# Nanobody substitutions against a lytic polysaccharide monooxygenase

A glutamine on a strand of the target, a lytic polysaccharide monooxygenase from Pseudomonadota, faces the framework, CDR2 and CDR3 of the starting nanobody at once. None of these binders has been made or assayed, so all structures and binding effects are predictions.

Target sequence: KIPVRADSIQIFKWEYSAVHATRRWNYFITRSGWDPAKPLTRAQFDEKPFCTIQNDGQPYWKFNLKPAQPTIHQCQLPDRTGYQVILAVWEVADTQMGFYQIVDTHFTDTKGSPVMSPF

Starting nanobody: QVQLQESGGGLVQPGGSLRLSCAASGSGTSVNSWGWYRQAPGKQRELVAAISRRGSANYADSVKGRFTISRDNAKNTVYLQMNSLKPEDTAVYYCTAQIREDNIMYWGQGTQVTVSS

Modelled complex:
């Protein structure tokens, strides 16, 4: 589990084996009252993403839809405590499917930097 | 739509200081988090600093102790105070804002910072 502090910025890094034209990245987190003993279905997650990055807002890569390799995003995490799961969704433009990653996290009440940085 | 406008870039000697500003405008411009990225010619874009909704700051190792990010929520503006500038800090600096209303990350057009003798 990746430890996470309250009121933190999370840095997400994508290292692609094959770069694809991209519509967007969406990040979802489990509902505050989710049940880790039950199956991890979409119903266990907030319905709306807490962070979305769309390719069309980018300055230099606006000329095509392929993302930088690696792709690095910063996202404000919502308020949570304890064990939470982040669902990271990479929505490609040249297929009808998205690529998904699951990140297990542990939220604490300690203010500070994300654990993925030296702070 | 949301627009971010950077200012404060320019030419400065090594050891000097600059303060970058970025203001968000448009409908629905409550900002969750702000960030500053930079991109030097021929290099990949790198995250320099970020500040959370409640003001917690995060910095790249290369700028810790020299740069300070701050925000003024009343002016819907983020700042980057850059002290002890080095030639390696030369880059185009971009602000970013994650907008609370749609959770979408927006980017500014960039402002040039050049550190040269």
């Amino acid at each position: 589990k990746i430890p996470v502090r309250a009121d933190s910025i999370q840095i997400f890094k994508w290292e692609y084996s094959a770069v694809h034209a991209t519509r967007r990245w969406n990040y979802f987190i489990t509902r505050s009252g989710w049940d880790p003993a039950k199956p991890l279905t979409r119903a266990q997650f907030d319905e709306k993403p807490f962070c979305t990055i769309q390719n069309d807002g980018q300055p230099y890569w606006k000329f095509n839809l392929k993302p930088a390799q690696p792709t690095i995003h910063q996202c404000q995490l919502p308020d949570r405590t304890g064990y939470q799961v982040i669902l990271a969704v990479w929505e490609v433009a040249d297929t009808q499917m998205g690529f998904y990653q699951i990140v297990d996290t542990h939220f604490t009440d300690t203010k500070g930097s994300p654990v993925m940085s030296p702070f | 739509q949301v627009q971010l406008q950077e200012s404060g870039g320019g030419l400065v000697q090594p050891g000097g200081s600059l303060r970058l500003s970025c203001a968000a405008s448009g409908s629905g411009t409550s900002v969750n988090s702000w960030g500053w990225y930079r991109q030097a010619p021929g290099k990949q874009r790198e995250l320099v600093a970020a500040i959370s909704r409640r003001g917690s700051a995060n910095y790249a190792d290369s700028v810790k102790g020299r740069f300070t990010i701050s925000r003024d929520n009343a002016k819907n503006t983020v700042y980057l105070q850059m002290n002890s500038l080095k030639p390696e800090d030369t880059a185009v600096y971009y602000c970013t804002a994650q907008i609370r209303e749609d959770n979408i990350m927006y980017w500014g057009q960039g402002t040039q910072v050049t550190v040269s003798s």

Numbering is sequential along each chain and follows no antibody scheme. The glutamine is target Q74. Nearby, the binder's CDR3 pairs with the backbone of target T52, while CDR2 meets target D7 and I9. Each design modifies the current lead, initially the starting nanobody.

## S to A at position 52

Binder S52, in CDR2, hydrogen-bonds to the side chain and backbone of target D7 and rests against D7 and I9. According to the prediction, the alanine design binds about as well as the current lead, which stays in place. A52 keeps only the I9 contact, suggesting that the hydroxyl's bonds add little net benefit.

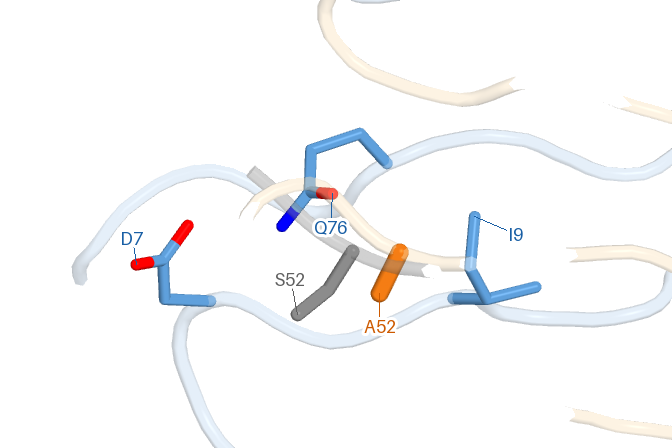
S to A at position 52 beside target D7, I9 and Q76, with the old side chain gray, the new one orange and target residues blue. The close-ups each come from a single predicted structure, whose polar contacts are dashed; only those that persist from model to model count as bonds in the text.

## S to R at position 33 and I to P at position 104

Binder S33, in CDR1, grazes target I9, Q74 and Q76, and I104, in CDR3, lies against target T52. Benchmarked against the current lead, this design ranks far lower for predicted binding and is dropped. No reliable pose emerges. Arginine may crowd the interface, or proline may distort the paired CDR3 backbone; the effects cannot be separated.

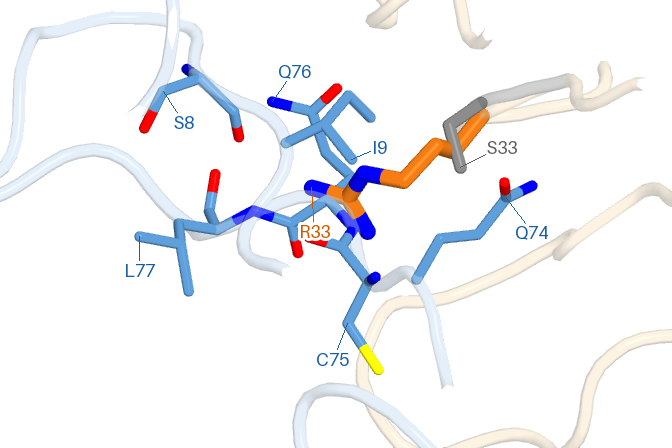
S to R at position 33, overlaid on the earlier pose, with target S8, I9 and Q74 to L77.

## N to F at position 103

Binder N103, in CDR3, hydrogen-bonds to the backbone of target P49, touches F50 and pairs backbone to backbone with T52. The predicted effect of phenylalanine is unfavorable, and N103 stays. The complex has no dependable pose, but a large, nonpolar ring plausibly suits this exposed target backbone poorly.

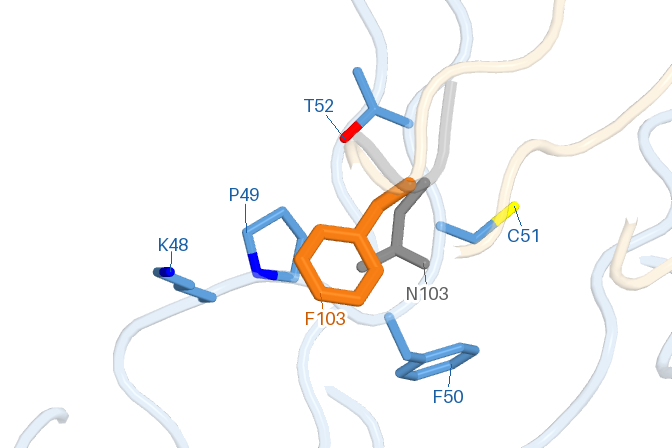
N to F at position 103, with target K48 to T52.

## N to T at position 32 and N to H at position 103

Binder N32, in CDR1, touches target Q76, while N103 holds target P49, F50 and T52. The design is predicted to bind much like the current lead and is not adopted. T32 still meets Q76. H103 loses the P49 hydrogen bond but leans on P49 and F50 and keeps the T52 pairing. That hydrogen bond therefore seems dispensable, and a smaller, polar ring may fit where phenylalanine does not.

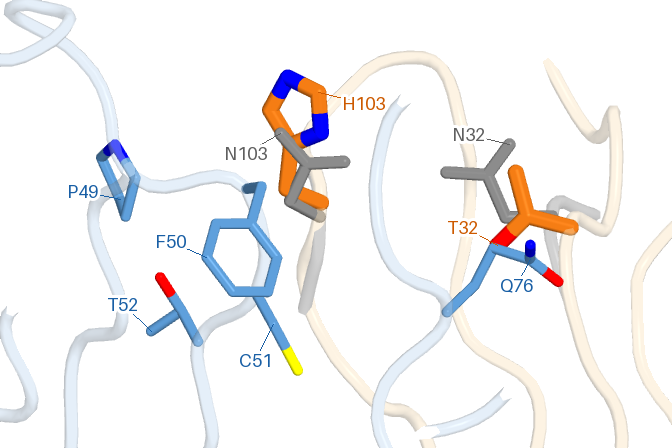
N to H at position 103 and N to T at position 32, with target P49 to T52 and Q76.

## S to A at position 52 and Y to W at position 59

Binder S52 bonds to target D7, whereas Y59, also in CDR2, has no lasting target contact. This design ranks higher for predicted binding and becomes the current lead, with both substitutions carried forward.

A52 touches target D7 and I9. W59 lies along target M116, S117 and P118, and its backbone hydrogen-bonds with those of S117 and F119. Binder L47 and A50 also gain contact with F119. Since the alanine alone makes little difference, tryptophan probably supplies the gain, its broad ring helping to seat the target's C-terminal segment against CDR2.

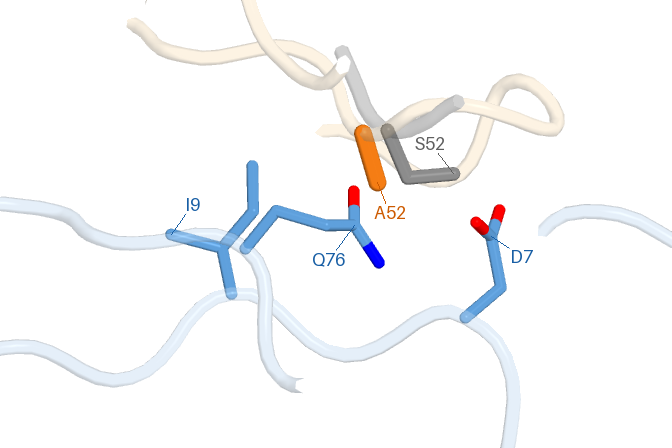
S to A at position 52, with target D7, I9 and Q76.

## S to Y at position 33

Binder S33 now rests on target I9. The computed effect of tyrosine is strongly unfavorable, so it is discarded. No convincing pose forms. As with the arginine design, the likely problem is too much bulk in a tight space.

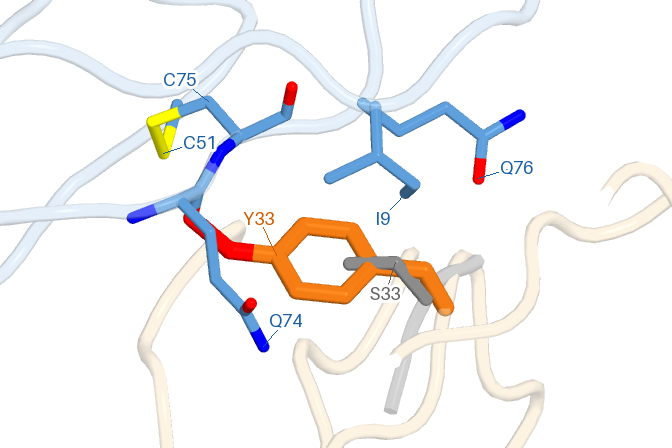
S to Y at position 33, with target I9, C51 and Q74 to Q76.

## A to I at position 57 and W to R at position 59

Binder A57, in CDR2, pairs with the backbone of target V115 and S117 and touches M116, while W59 covers target M116 to P118. According to the prediction, this design binds worse than the current lead, which is retained. The pose shifts, neither new residue holds the target, and binder L47 and A50 lose F119. Branching at 57 could hinder pairing, or flexible, charged arginine could be a poor replacement for the flat ring.

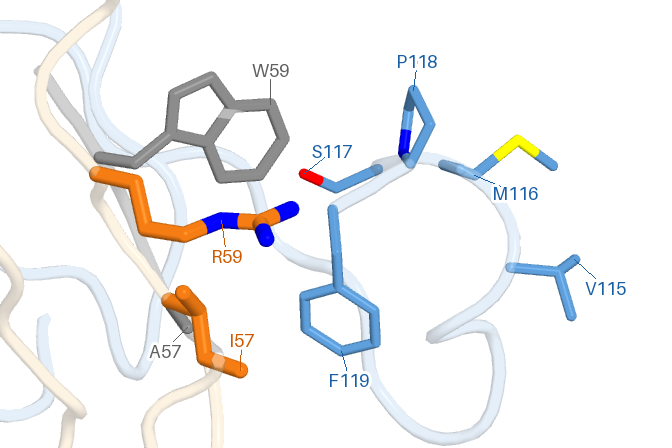
W to R at position 59 and A to I at position 57, with target V115 to F119.

## N to L at position 58 and W to Y at position 59

Binder N58, in CDR2, hydrogen-bonds to target S117 and touches F119, next to the stretch that W59 covers. Against the current lead, the pair ranks lower for modelled binding and is set aside. L58 finds target I9 and I11, but Y59 makes no stable contact. The new hydrophobic packing may not compensate for a weaker hold on the target's C-terminus.

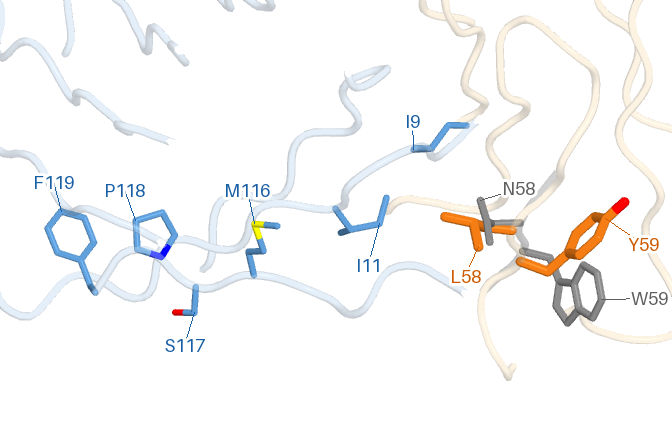
N to L at position 58 and W to Y at position 59, with target I9, I11 and M116 to F119.

## N to L at position 103 and I to F at position 104

Binder N103 engages target P49, F50 and T52, and I104 sits against target T52 and Q54. The predicted effect is strongly unfavorable, and neither substitution is kept. There is no trustworthy pose to inspect. Leucine, like phenylalanine, removes polarity at 103, though the larger residue at 104 could equally be responsible.

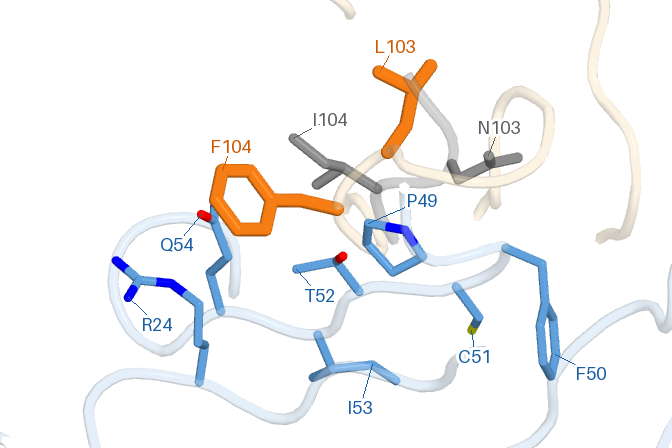
N to L at position 103 and I to F at position 104, overlaid on the earlier pose, with target R24 and P49 to Q54.

## S to G at position 33 and N to V at position 58

Binder S33 touches target I9, while N58 bonds to target S117 and contacts F119. The design is predicted to bind better than the current lead and replaces it, keeping both substitutions.

G33 only skims target I9 and Q76, and V58 keeps the F119 contact without the side-chain bonds to S117. Binder A52 gains contact with target S8, and binder R53 forms a salt bridge with target D7. Glycine may relieve crowding and valine may suit its hydrophobic surroundings, but neither is tested alone.

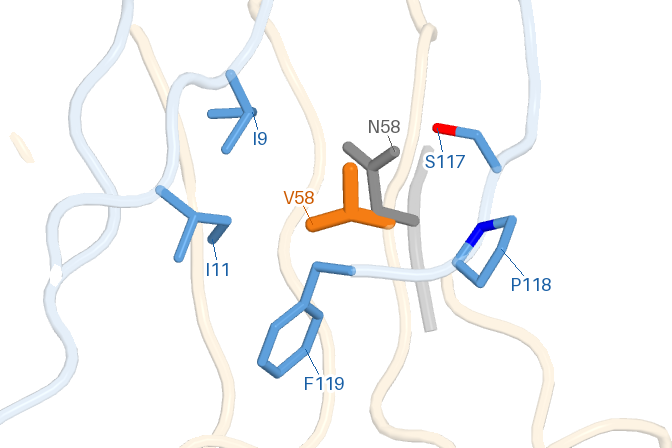
N to V at position 58, with target I9, I11 and S117 to F119.

## I to P at position 51

Binder I51, in CDR2, makes only glancing contact with target I9. With proline, the design ranks far below the current lead for predicted binding and is dropped. It has no well-defined pose. So slight a contact cannot explain this; proline, which lacks a backbone NH, more likely disrupts the nanobody's own strand.

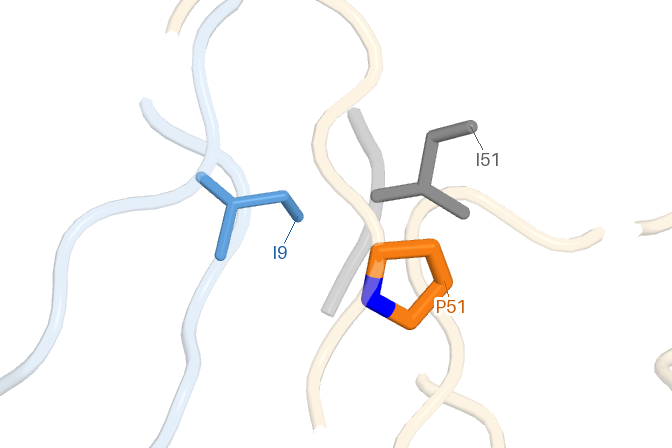
I to P at position 51, with target I9.

## S to T at position 30

Binder S30, in CDR1, has no persistent target contact. Threonine has essentially no predicted effect, and the current lead stands. T30 also stays clear of the target, so its extra methyl group presumably has nothing to engage.

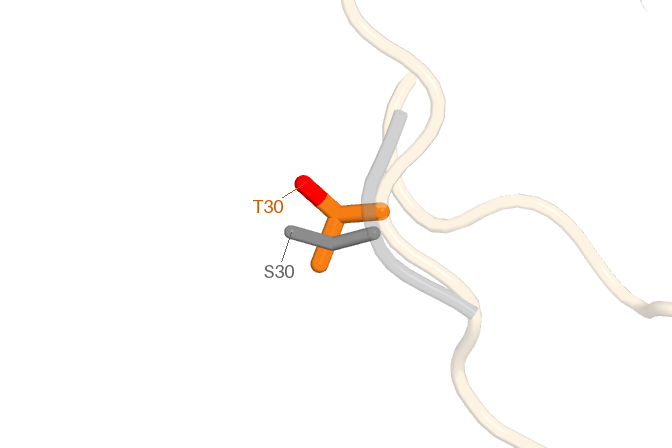
S to T at position 30, with no target residue near enough to draw.

## A to T at position 52 and W to Y at position 59

Binder A52 nestles against target S8 and I9, and W59 holds the target's C-terminal segment. According to the prediction, this design binds far worse than the current lead, so it is not kept. T52 of the binder adds a hydrogen bond to target D7, but the pose moves and Y59 merely brushes target F119. Losing tryptophan probably matters, and the branched threonine may add crowding.

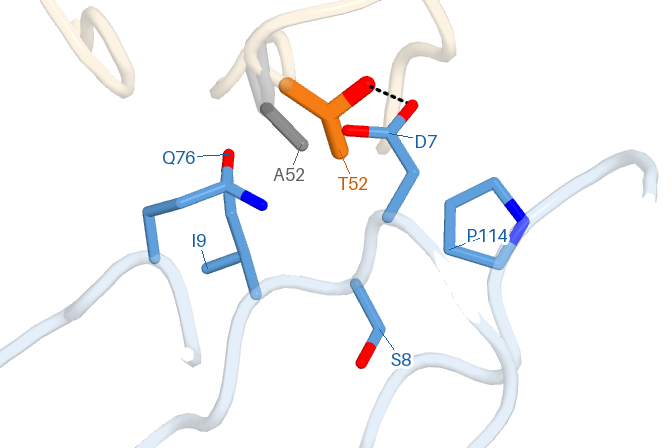
A to T at position 52, with target D7 to I9, Q76 and P114.

## R to P at position 53 and W to V at position 59

Binder R53, in CDR2, forms a salt bridge with target D7 and a hydrogen bond from its own backbone to target Q76. W59 lies along target M116 to P118. The design ranks far below the current lead for computed binding and is discarded. P53 touches Q76 but makes neither polar interaction, and V59 has no sustained contact. Either loss could account for the decline.

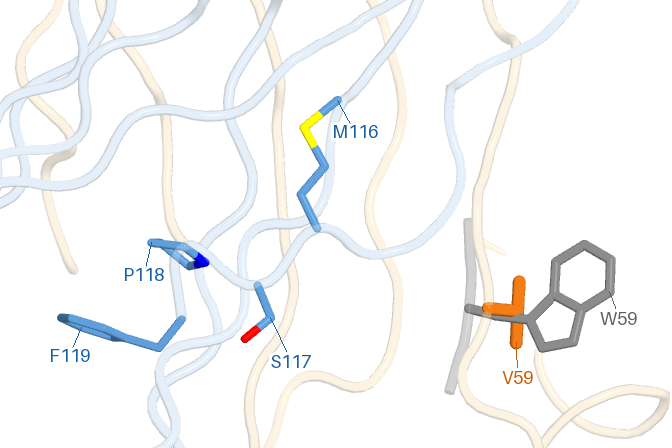
W to V at position 59, with target M116 to F119.

## A to S at position 52 and W to Y at position 59

Binder A52 contacts target S8 and I9, and W59 contacts target M116 to F119; both return to their starting identities. The predicted effect is unfavorable, leaving the current lead unchanged. S52 regains its bonds to target D7, but Y59 has no lasting contact and binder L47 loses target F119. Serine and alanine performed alike earlier, which points to the missing tryptophan.

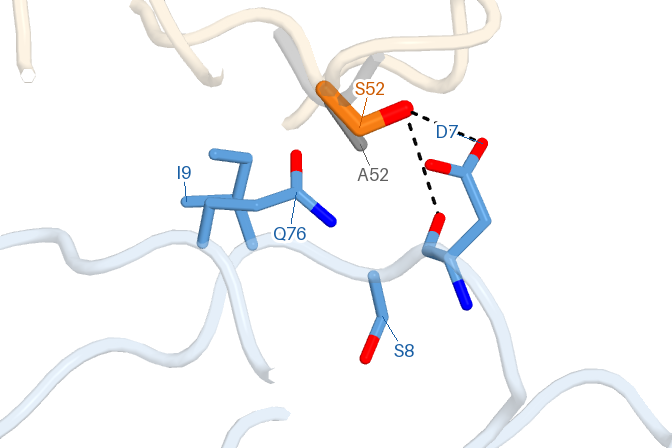
A to S at position 52, with target D7 to I9 and Q76.

## M to W at position 105

Binder M105, in CDR3, pairs with the backbone of target T52 and lies against target I53 and Q74. The tryptophan design is predicted to bind better and becomes the current lead. W105 keeps the same partners. Elsewhere, binder A52 gains contact with target Q76 and S56 with target P114, while binder T96 loses its hydrogen bond to Q74. These exchanges do not clearly explain the gain, though the rigid ring may cover I53 and Q74 more fully.

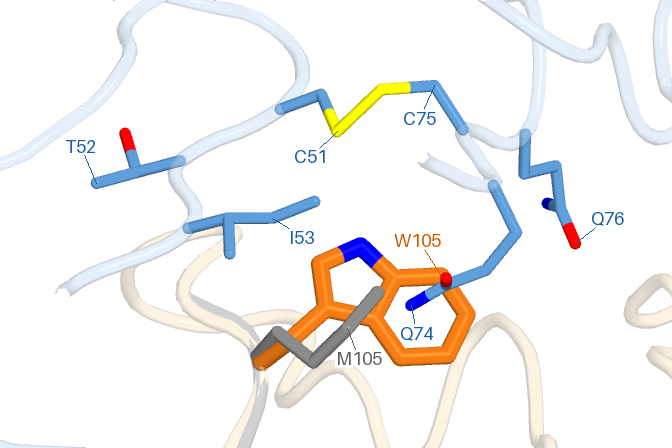
M to W at position 105, with target C51 to I53 and Q74 to Q76.

## What the predictions favor

The best design carries G33, A52, V58, W59 and W105. It ranks far above the starting nanobody for predicted binding, with a confidently modelled interface.

Final sequence: QVQLQESGGGLVQPGGSLRLSCAASGSGTSVNGWGWYRQAPGKQRELVAAIARRGSAVWADSVKGRFTISRDNAKNTVYLQMNSLKPEDTAVYYCTAQIREDNIWYWGQGTQVTVSS

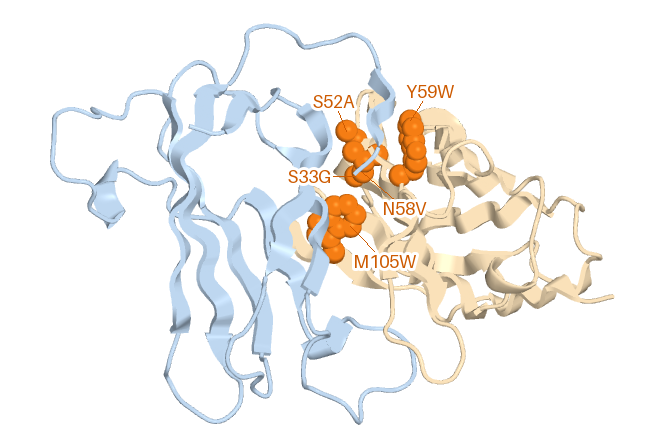
The final complex, with the target pale blue, the binder pale orange and side chains that differ from the start as orange spheres.

The predictions favor a binder that pairs with target backbone in two places: through binder positions 57 and 59 at target V115 to F119, and through 103 and 105 at target T52. Tryptophan suits both 59 and 105, and every design that replaces W59 fares worse, although always alongside another substitution. Binder V58 offers a compact hydrophobic side chain to target I9, I11 and F119. Between these regions, binder Y37, L47 and A50 surround target Q74, while binder R54 supplies a positive charge opposite target D7.

Small residues are favored at binder positions 33 and 52, and a polar one, asparagine or histidine, at 103. The predictions argue against bulk at 33, large nonpolar residues at 103 and proline at 51, and they cast doubt on proline at 53 and 104, which appears only in paired substitutions.